# Side-chain changes in an antibody Fv against a peptidase domain protein

The target is a Peptidase S24/S26A/S26B/S26C domain-containing protein from unclassified Elusimicrobiota.

Target sequence, possibly a single domain: MKSGVEAFRLEGASMFPVFKPGGVVFVLSCSPHTSAFSLSAGDCAVYEFEGRTLLHRVVKAGAAGACFSDDAGRIKPHYVPWSAVRGKVVSRNPFAGGLAGFVYSRGRSLVFPLLNFLGLLPVQ

Starting Fv, with heavy (H:) and light (L:) chains each numbered sequentially: VH: EVQLVESGGGVVQPGRSLRLSCAASEFTFSKHEMHWVRQAPGKGLEWVALIWYDGKDKYYADSVKGRFTISRDNSKNTLYLQMNSLRAEDTAVYYCARDKYDPTSPYFAMDVWGQGTTVTVSS VL: EIVMTQSPAFMSATPGDKVNISCKASQDVRDFLNWYQQKPGEAAIFIIQEATILNPGISPRFSGSGYGTDFTLTINNIESEDAAYYFCLQTDKFPLTFGGGTKVEIK

A model of the two together, with the target as the first chain:
């Protein structure tokens, strides 16, 4: 029982390198039932927050919503109700969700200084 | 000191309605989710309802769904519980409770409770 | 709905005892577990969040443990002021559900 698929163009580098600036991401649009039960730590979602549409990673899901954070660590983690979630990101990149995405996001802080030293991070 | 004061309890016949109020003071009411919890005489605690800080999302126990409505007026720092089609099993002390403010946390924690207001439903 | 089962329903303790109160969930609730104290005629007081985190201002004689389905509230060196009902609450899934409570009396 799937909702429709929606495409979004990503702006900024907050999810680099898993999602690149200017890239297109596909989102499985959520019903209230689907969003409440389909997102877990490590998944990515598109959601509404403070009048903006954002794409970030689930840190921890609860009964009424989830805490989201960006992989770059540039935005404060914040709690978002399920009613504000537009949909779950679907991607062939194995680090875009699930346990692999969660582990990647937790370990990224160890790798990020090396990437910056090598000039592989986008300029903001 | 943070305070929650419930009012509007009373004795009513089955099938009637009551509206409970909870006045909040000494904290920023509009930042906190709010709960109603009830306790029947000689019984344990039962969670009744939750309302999101902005009033947009509401959740109910199955025992009250469709009969009770939680609401809030952030301009008046007041939480409400509209109780329709009251039954004898709704007889309880009704507490309002503040949820702890943590904008990064998915956990609920009812960190401050009111003194309660008594609702008695009897023929 | 997740059923929270507390045991024992009632216990009597002597000042200075170590008391353990059990709370078991019918499904995995991770660490989404709170503990509350309720003295007769009073509203509940928040003691433990996230199964193990002591609420500031609560005596360090209280501690919580557990993860998943089995949880314990421990009261070390129990005092007469600790006589109360103790309730666990799971907050992992709606509806939020309390345990049936444990009445602790002090001799």
């Amino acid at each position: 029982m799937k909702s429709g698929v929606e495409a979004f163009r990503l702006e900024g580098a907050s999810m680099f390198p898993v999602f690149k600036p200017g890239g297109v991401v596909f989102v499985l649009s959520c019903s209230p039932h689907t969003s409440a039960f389909s997102l877990s730590a490590g998944d990515c979602a598109v959601y509404e927050f403070e009048g903006r549409t954002l794409l970030h990673r689930v840190v921890k899901a609860g009964a009424a919503g989830a805490c989201f954070s960006d992989d770059a660590g540039r935005i404060k983690p914040h709690y978002v109700p399920w009613s504000a979630v537009r949909g779950k990101v679907v991607s062939r990149n194995p680090f875009a969700g699930g346990l692999a995405g969660f582990v990647y996001s937790r370990g990224r802080s160890l790798v990020f200084p090396l990437l910056n030293f090598l000039g592989l991070l986008p300029v903001q | 000191e943070v305070q929650l004061v419930e009012s509007g309890g009373g004795v009513v016949q089955p099938g009637r309605s009551l509206r409970l109020s909870c006045a909040a003071s000494e904290f920023t009411f509009s930042k906190h989710e709010m709960h109603w919890v009830r306790q029947a005489p000689g019984k344990g605690l039962e969670w009744v309802a939750l309302i999101w800080y902005d009033g947009k999302d509401k959740y109910y126990a199955d025992s009250v769904k469709g009969r009770f409505t939680i609401s809030r007026d952030n301009s008046k720092n007041t939480l409400y519980l509209q109780m329709n089609s009251l039954r004898a099993e709704d007889t309880a002390v009704y507490y309002c409770a503040r949820d702890k403010y943590d904008p990064t946390s998915p956990y609920f924690a009812m960190d401050v409770w009111g003194q309660g207001t008594t609702v008695t439903v009897s023929s | 709905e997740i059923v929270m089962t507390q045991s024992p329903a009632f216990m009597s303790a002597t000042p200075g005892d170590k008391v353990n109160i059990s709370c078991k969930a019918s499904q995995d609730v991770r660490d989404f577990l709170n503990w509350y104290q309720q003295k007769p005629g009073e509203a509940a007081i928040f003691i433990i969040q996230e199964a193990t985190i002591l609420n500031p201002g609560i005596s360090p004689r209280f501690s919580g443990s557990g993860y998943g389905t089995d949880f314990t509230l421990t009261i070390n060196n129990i005092e007469s002021e600790d006589a109360a009902y103790y309730f666990c609450l799971q907050t992992d899934k709606f509806p939020l559900t309390f345990g049936g409570g444990t009445k602790v009396e002090i001799k």

All structures and outcomes here are computed predictions, and none rests on a measured affinity.

## H:D99R

H:D99R, in CDR-H3, is favored by the calculation over the starting design. The aspartate has no stable contact with the target, whereas the longer arginine just reaches target Y79. Nearby, H:P106 gains packing against target A61 and G62, and H:F108 against Y79, so the benefit may come from a better seated loop. This candidate becomes the baseline.

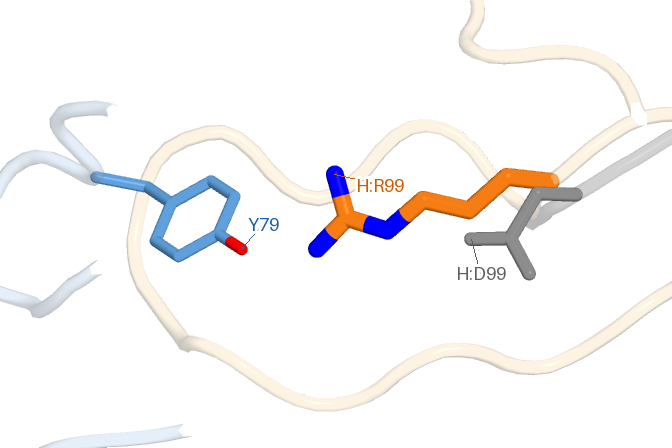
H:D99R beside target Y79, with the old side chain in gray, the new one in orange and the target in blue. Each close-up shows one of several predicted models, with close polar atoms joined by dashes; the discussion ignores those that don't recur across predictions.

## L:F94K

L:F94K, in CDR-L3, is computed to be strongly unfavorable. The phenylalanine rests on target A63 and A64, but with lysine the complex cannot be modelled reliably. Two alanines offer a small nonpolar surface, which plausibly suits a ring better than a flexible, charged chain.

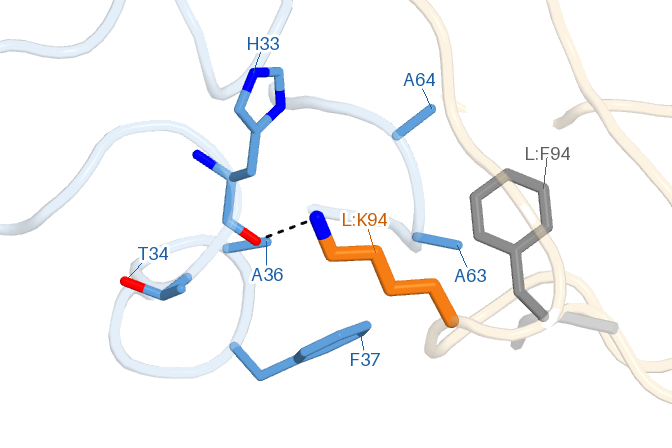
L:F94K with target H33, T34, A36, F37, A63 and A64.

## H:S105E + L:K93E

The calculation strongly disfavors H:S105E + L:K93E. In the baseline, the CDR-H3 serine grazes target C67 and Y79, and the CDR-L3 lysine grazes A63. The candidate has no dependable binding geometry. Added negative charge beside these uncharged residues may be costly, though neither change is tested alone.

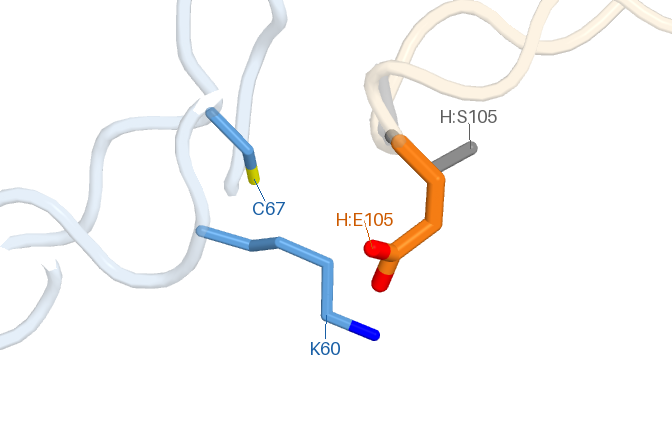
H:S105E with target K60 and C67.

## H:P103E

H:P103E, in CDR-H3, is disfavored. Glutamate preserves the proline's backbone-to-backbone hydrogen bond with target Y79 and adds packing and a salt bridge with target K76. The contacts therefore do not explain the result. Lost loop rigidity or the cost of desolvating a carboxylate could outweigh the new ion pair.

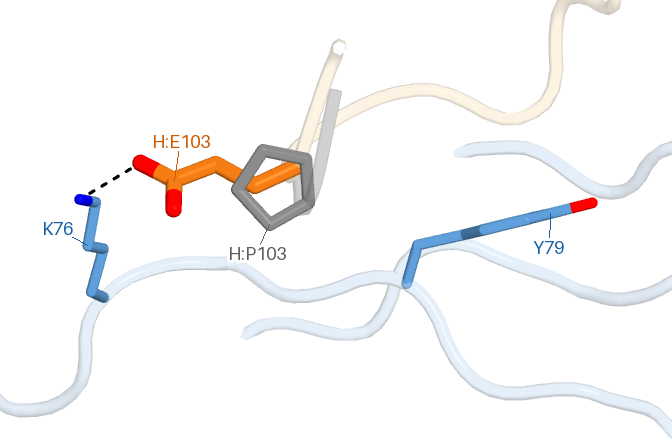
H:P103E with target K76 and Y79.

## H:P103T + L:F32M + L:F94Y

Together, H:P103T + L:F32M + L:F94Y are computed to be highly unfavorable. All three original residues engage the target: H:P103 bonds to the Y79 backbone, L:F32 in CDR-L1 lies against K60 and G62, and L:F94 covers A63 and A64. No trustworthy pose emerges, and the effects of removing a proline, losing a ring and adding a hydroxyl cannot be separated.

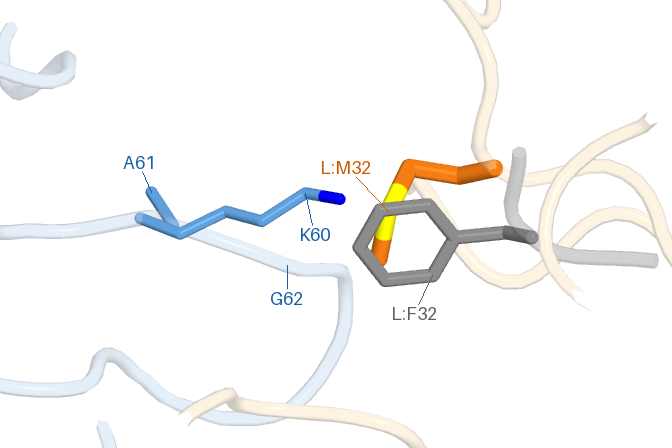
L:F32M with target K60, A61 and G62.

## H:P103Y + H:T104Y

H:P103Y + H:T104Y is disfavored by a wide margin. In the baseline, this part of CDR-H3 bonds to the backbone of target Y79 through the proline and meets target P77 through the threonine. The candidate cannot be placed with confidence. Two adjacent tyrosines may be too bulky for so close an approach.

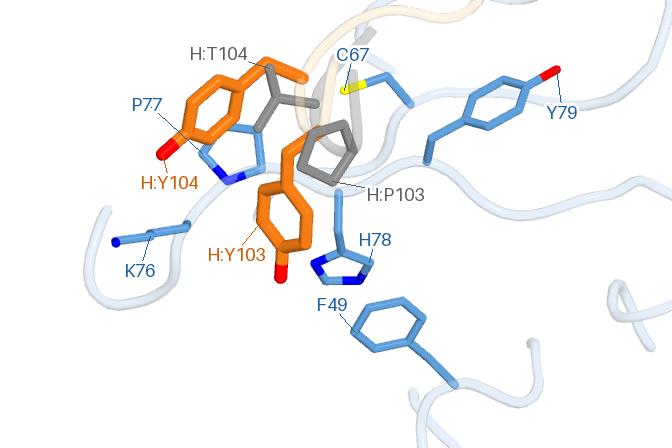
H:P103Y + H:T104Y with target F49, C67, K76, P77, H78 and Y79.

## H:P103I + L:D31N + L:F94Q

The calculation finds H:P103I + L:D31N + L:F94Q very unfavorable. Beforehand, H:P103 bonds to the backbone of target Y79, L:D31 in CDR-L1 forms a salt bridge with K60, and L:F94 covers A63 and A64. The new contacts are uncertain. Asparagine lacks the charge for an ion pair and glutamine is a polar partner for alanines, so either could contribute, as could the loss of proline.

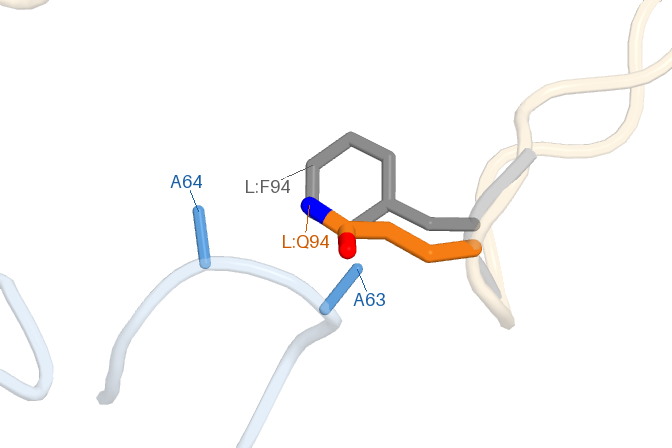
L:F94Q with target A63 and A64, the variant superimposed on the earlier design's pose.

## L:D92Y + L:F94L

L:D92Y + L:F94L, both in CDR-L3, is heavily disfavored. The aspartate only brushes target A63, while the phenylalanine packs against A63 and A64. No reliable arrangement is found for the candidate. Leucine keeps the position hydrophobic, which suggests that shape also matters, although the added tyrosine could equally be responsible.

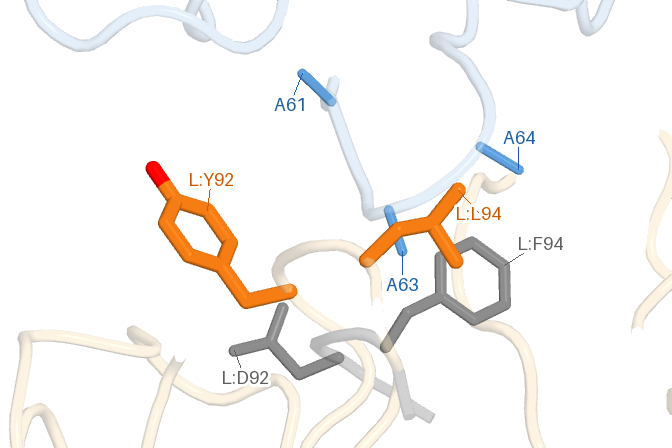
L:D92Y + L:F94L with target A61, A63 and A64.

## H:D102Q

H:D102Q, in CDR-H3, is computed to be unfavorable. The aspartate's light touch on target Y79 disappears, glutamine finds no lasting partner, and H:P106 loses its packing against target G62. Despite making little contact itself, the aspartate may help hold the loop in a useful shape.

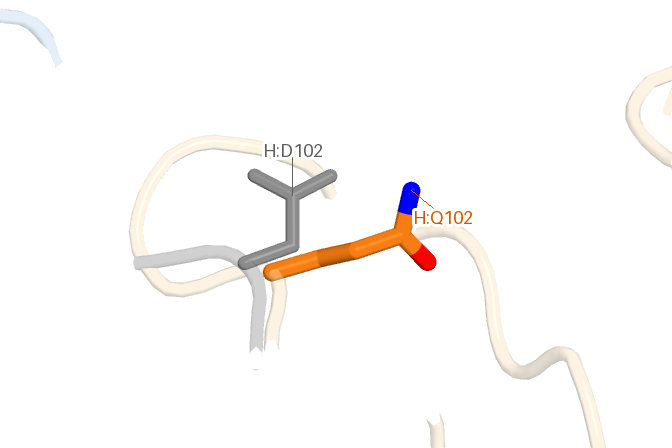
H:D102Q, with no target residue near enough to be drawn.

## H:Y53K + H:T104G + H:F108N

The calculation favors H:Y53K + H:T104G + H:F108N. Position H:53, in CDR-H2, has no steady target contact before or after. In CDR-H3, glycine trades the threonine's packing on target P77 for glancing contacts with C67, P77 and H78, and asparagine only skims A64 and Y79, where phenylalanine packs. Meanwhile, H:W52 gains packing against target V80.

Smaller CDR-H3 side chains may let the tryptophan settle more fully, but no single change can take the credit. All three enter the baseline.

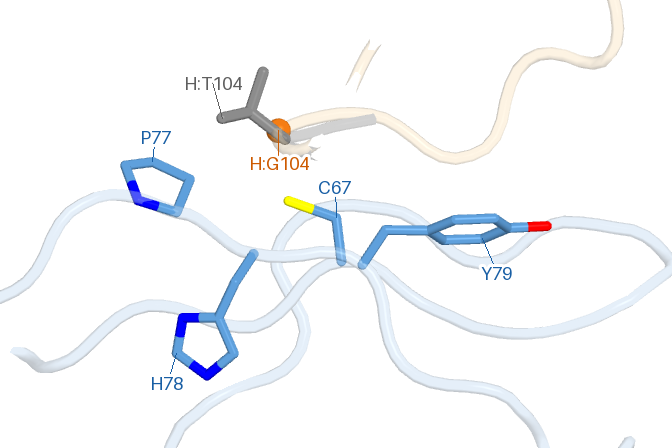
H:T104G with target C67, P77, H78 and Y79.

## H:E33Q + H:Y107D

H:E33Q + H:Y107D is computed to be favorable. In CDR-H1, glutamine lightly touches target Y79, where glutamate has no stable contact. In CDR-H3, the tyrosine's hydrogen bond to target K60 is lost, and aspartate makes no steady contact of its own. Elsewhere, L:E50 gains a salt bridge with K60 and H:P106 gains packing on target C67, while H:P103 loses its backbone bond to Y79.

Removing the tyrosine may free K60 for a charged partner, although the two changes are not separated. Both are carried into the baseline.

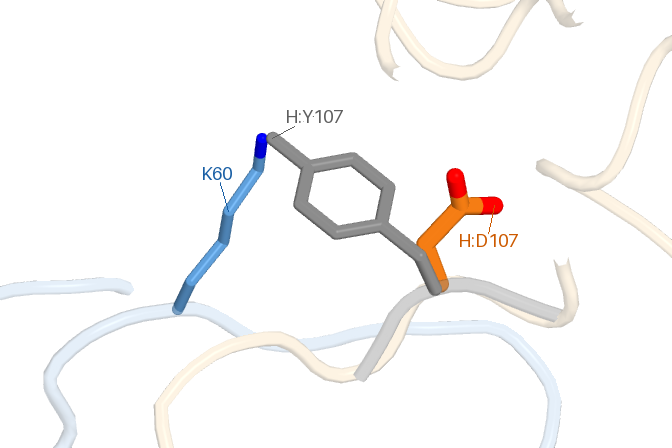
H:Y107D with target K60.

## H:D57L + H:P103Y

H:D57L + H:P103Y is strongly disfavored by the calculation. In the baseline, H:D57 in CDR-H2 hydrogen-bonds to target S83, and H:P103 now only brushes C67, P77, H78 and Y79. The candidate yields no credible pose. A leucine side chain cannot supply that hydrogen bond, and tyrosine may crowd the loop.

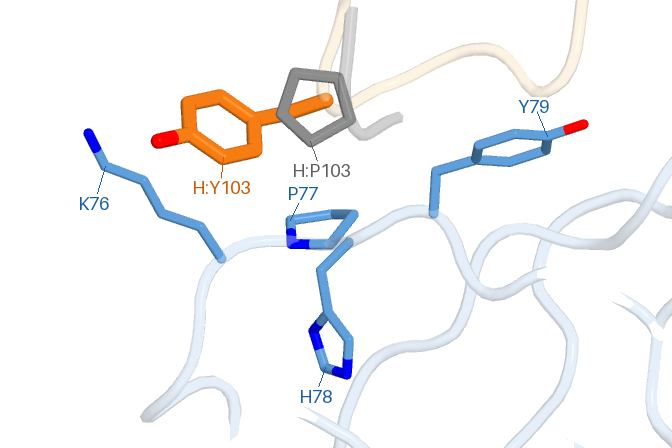
H:P103Y with target K76, P77, H78 and Y79.

## H:P103R

H:P103R is computed to be essentially neutral, and the baseline keeps its proline. In place of the proline's light contacts, arginine packs against target K76 and P77, but it also brings a positive charge close to that lysine. The extra packing and the repulsion may roughly cancel.

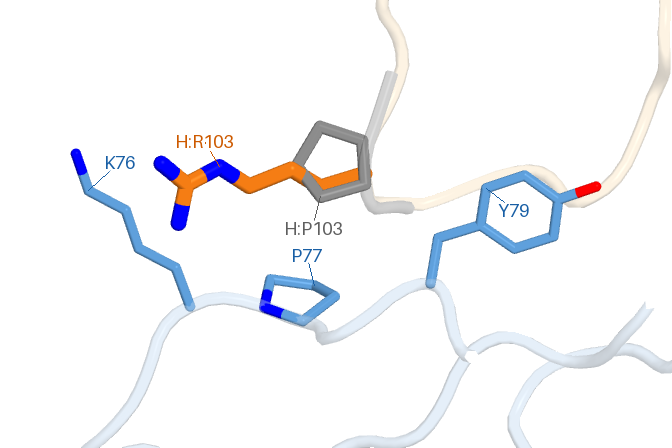
H:P103R with target K76, P77 and Y79.

## H:D57S + L:F94L

The calculation sharply disfavors H:D57S + L:F94L. Locally, little seems lost: serine keeps the hydrogen bond to target S83 and adds packing on P81, while leucine still covers A63 and A64. L:D92 even gains a backbone hydrogen bond with A63.

However, H:Y59 loses its packing on target A64, L:F32 its packing on G62, and L:E50 its salt bridge with K60. The smaller side chains may keep their partners by shifting the Fv at the expense of other contacts.

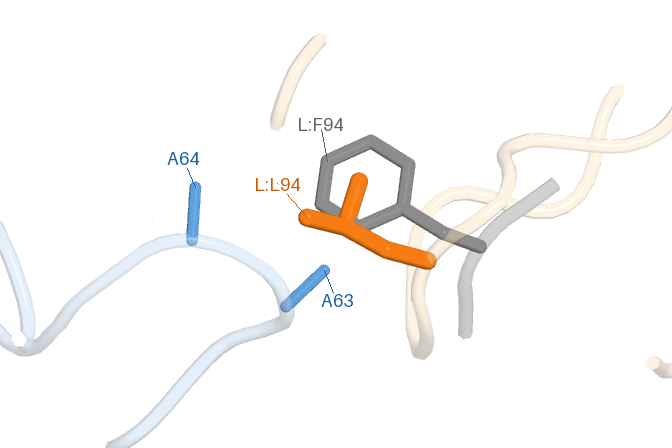
L:F94L with target A63 and A64.

## H:D54N + H:P103R + H:M110L

H:D54N + H:P103R + H:M110L is computed to be very unfavorable. In CDR-H2, asparagine makes a faint new contact with target P81, on which H:D57 now also packs. Arginine again lies against the like-charged target K76, this time without packing on P77. Position H:110, in CDR-H3, has no steady target contact in either form.

Since H:P103R alone is neutral, the other changes or the combination probably carry the penalty. The contacts do not reveal how.

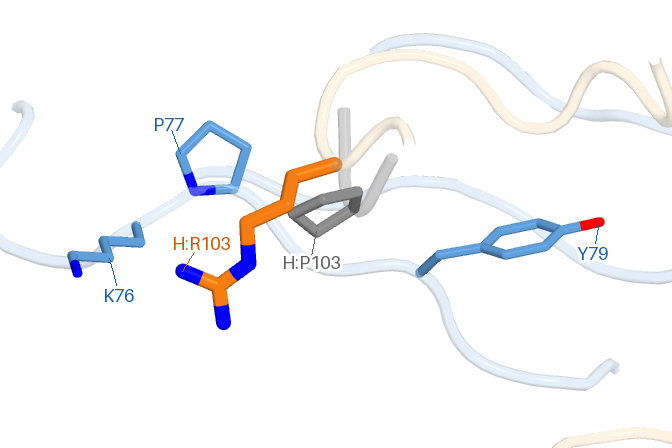
H:P103R with target K76, P77 and Y79.

## H:W52F

H:W52F, in CDR-H2, is disfavored by the calculation. Phenylalanine retains packing against target A64, Y79 and P81 but loses V80. The backbone bond between H:P103 and Y79 returns without making up the difference. The broader indole of tryptophan appears better suited to spanning this patch.

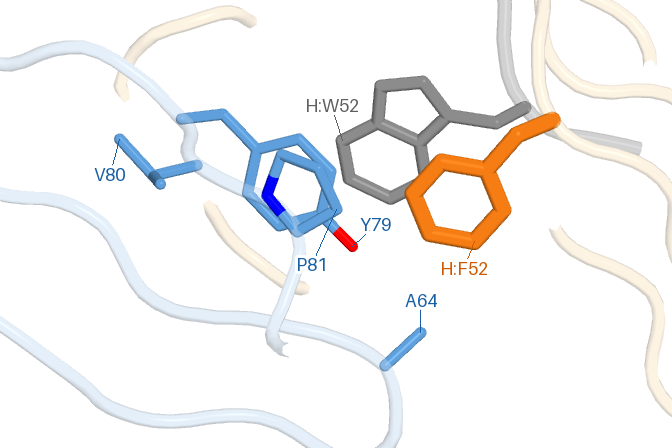
H:W52F with target A64, Y79, V80 and P81.

## H:Q33R + H:P103Q + L:F94W

The calculation finds H:Q33R + H:P103Q + L:F94W strongly unfavorable. The two original heavy-chain residues touch the target only lightly, at and around Y79, whereas L:F94 packs on A63 and A64. The candidate's placement is unresolved. Tryptophan may be too large for the alanine pair, but the added charge and lost proline are also possible causes.

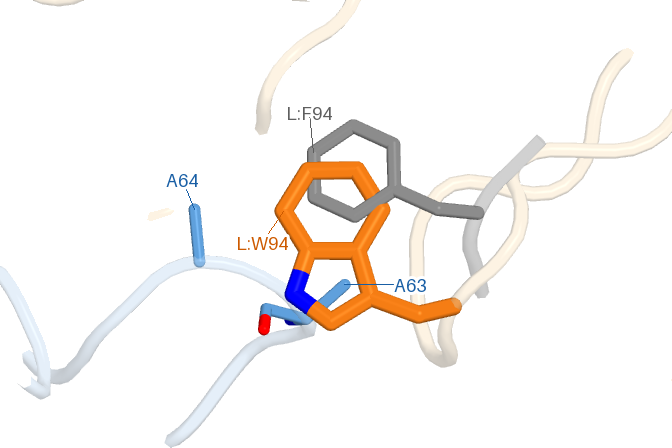
L:F94W with target A63 and A64.

## H:E33Q + H:Y53K + H:D99R + H:T104G + H:Y107D + H:F108N

The best design overall carries these six heavy-chain changes and the original light chain. The calculation favors it greatly over the start, and its interface is predicted with moderate confidence.

Final sequence: VH: EVQLVESGGGVVQPGRSLRLSCAASEFTFSKHQMHWVRQAPGKGLEWVALIWKDGKDKYYADSVKGRFTISRDNSKNTLYLQMNSLRAEDTAVYYCARRKYDPGSPDNAMDVWGQGTTVTVSS VL: EIVMTQSPAFMSATPGDKVNISCKASQDVRDFLNWYQQKPGEAAIFIIQEATILNPGISPRFSGSGYGTDFTLTINNIESEDAAYYFCLQTDKFPLTFGGGTKVEIK

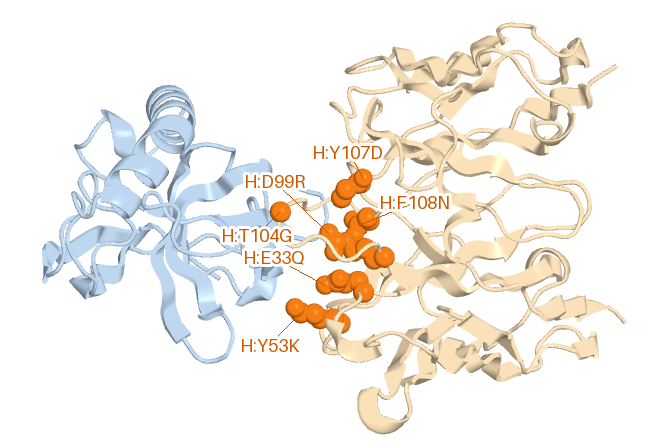
The whole final complex, with the target in pale blue, the binder in pale orange and side chains that differ from the start as orange spheres.

## What this target wants from a binder

The predictions favor nonpolar packing across two target segments, K60 to C67 and Y79 to P81. The broad ring of H:W52 spans both, as does the compact H:P106, while H:R99 lies against Y79. Aromatic side chains at L:F32, L:F94 and H:Y59 cover the small residues of the target's G62 to A64 loop.

Polar partners complete the modelled interface. The carboxylates of L:D31 and L:E50 pair with target K60, L:R30 hydrogen-bonds to the A61 backbone, and H:D57 to S83. Smaller residues at H:104, H:107 and H:108 are favored, though only tested alongside other changes.

The predictions argue against shrinking H:W52, exchanging H:D102 for glutamine or replacing L:F94. Every candidate that alters L:F94 is strongly disfavored, although only lysine is tested alone. Both candidates that alter H:D57 also fare poorly, and none that replaces H:P103 improves on its baseline. A new contact alone does not ensure better predicted binding, so each change is best judged together with what neighboring residues gain or lose.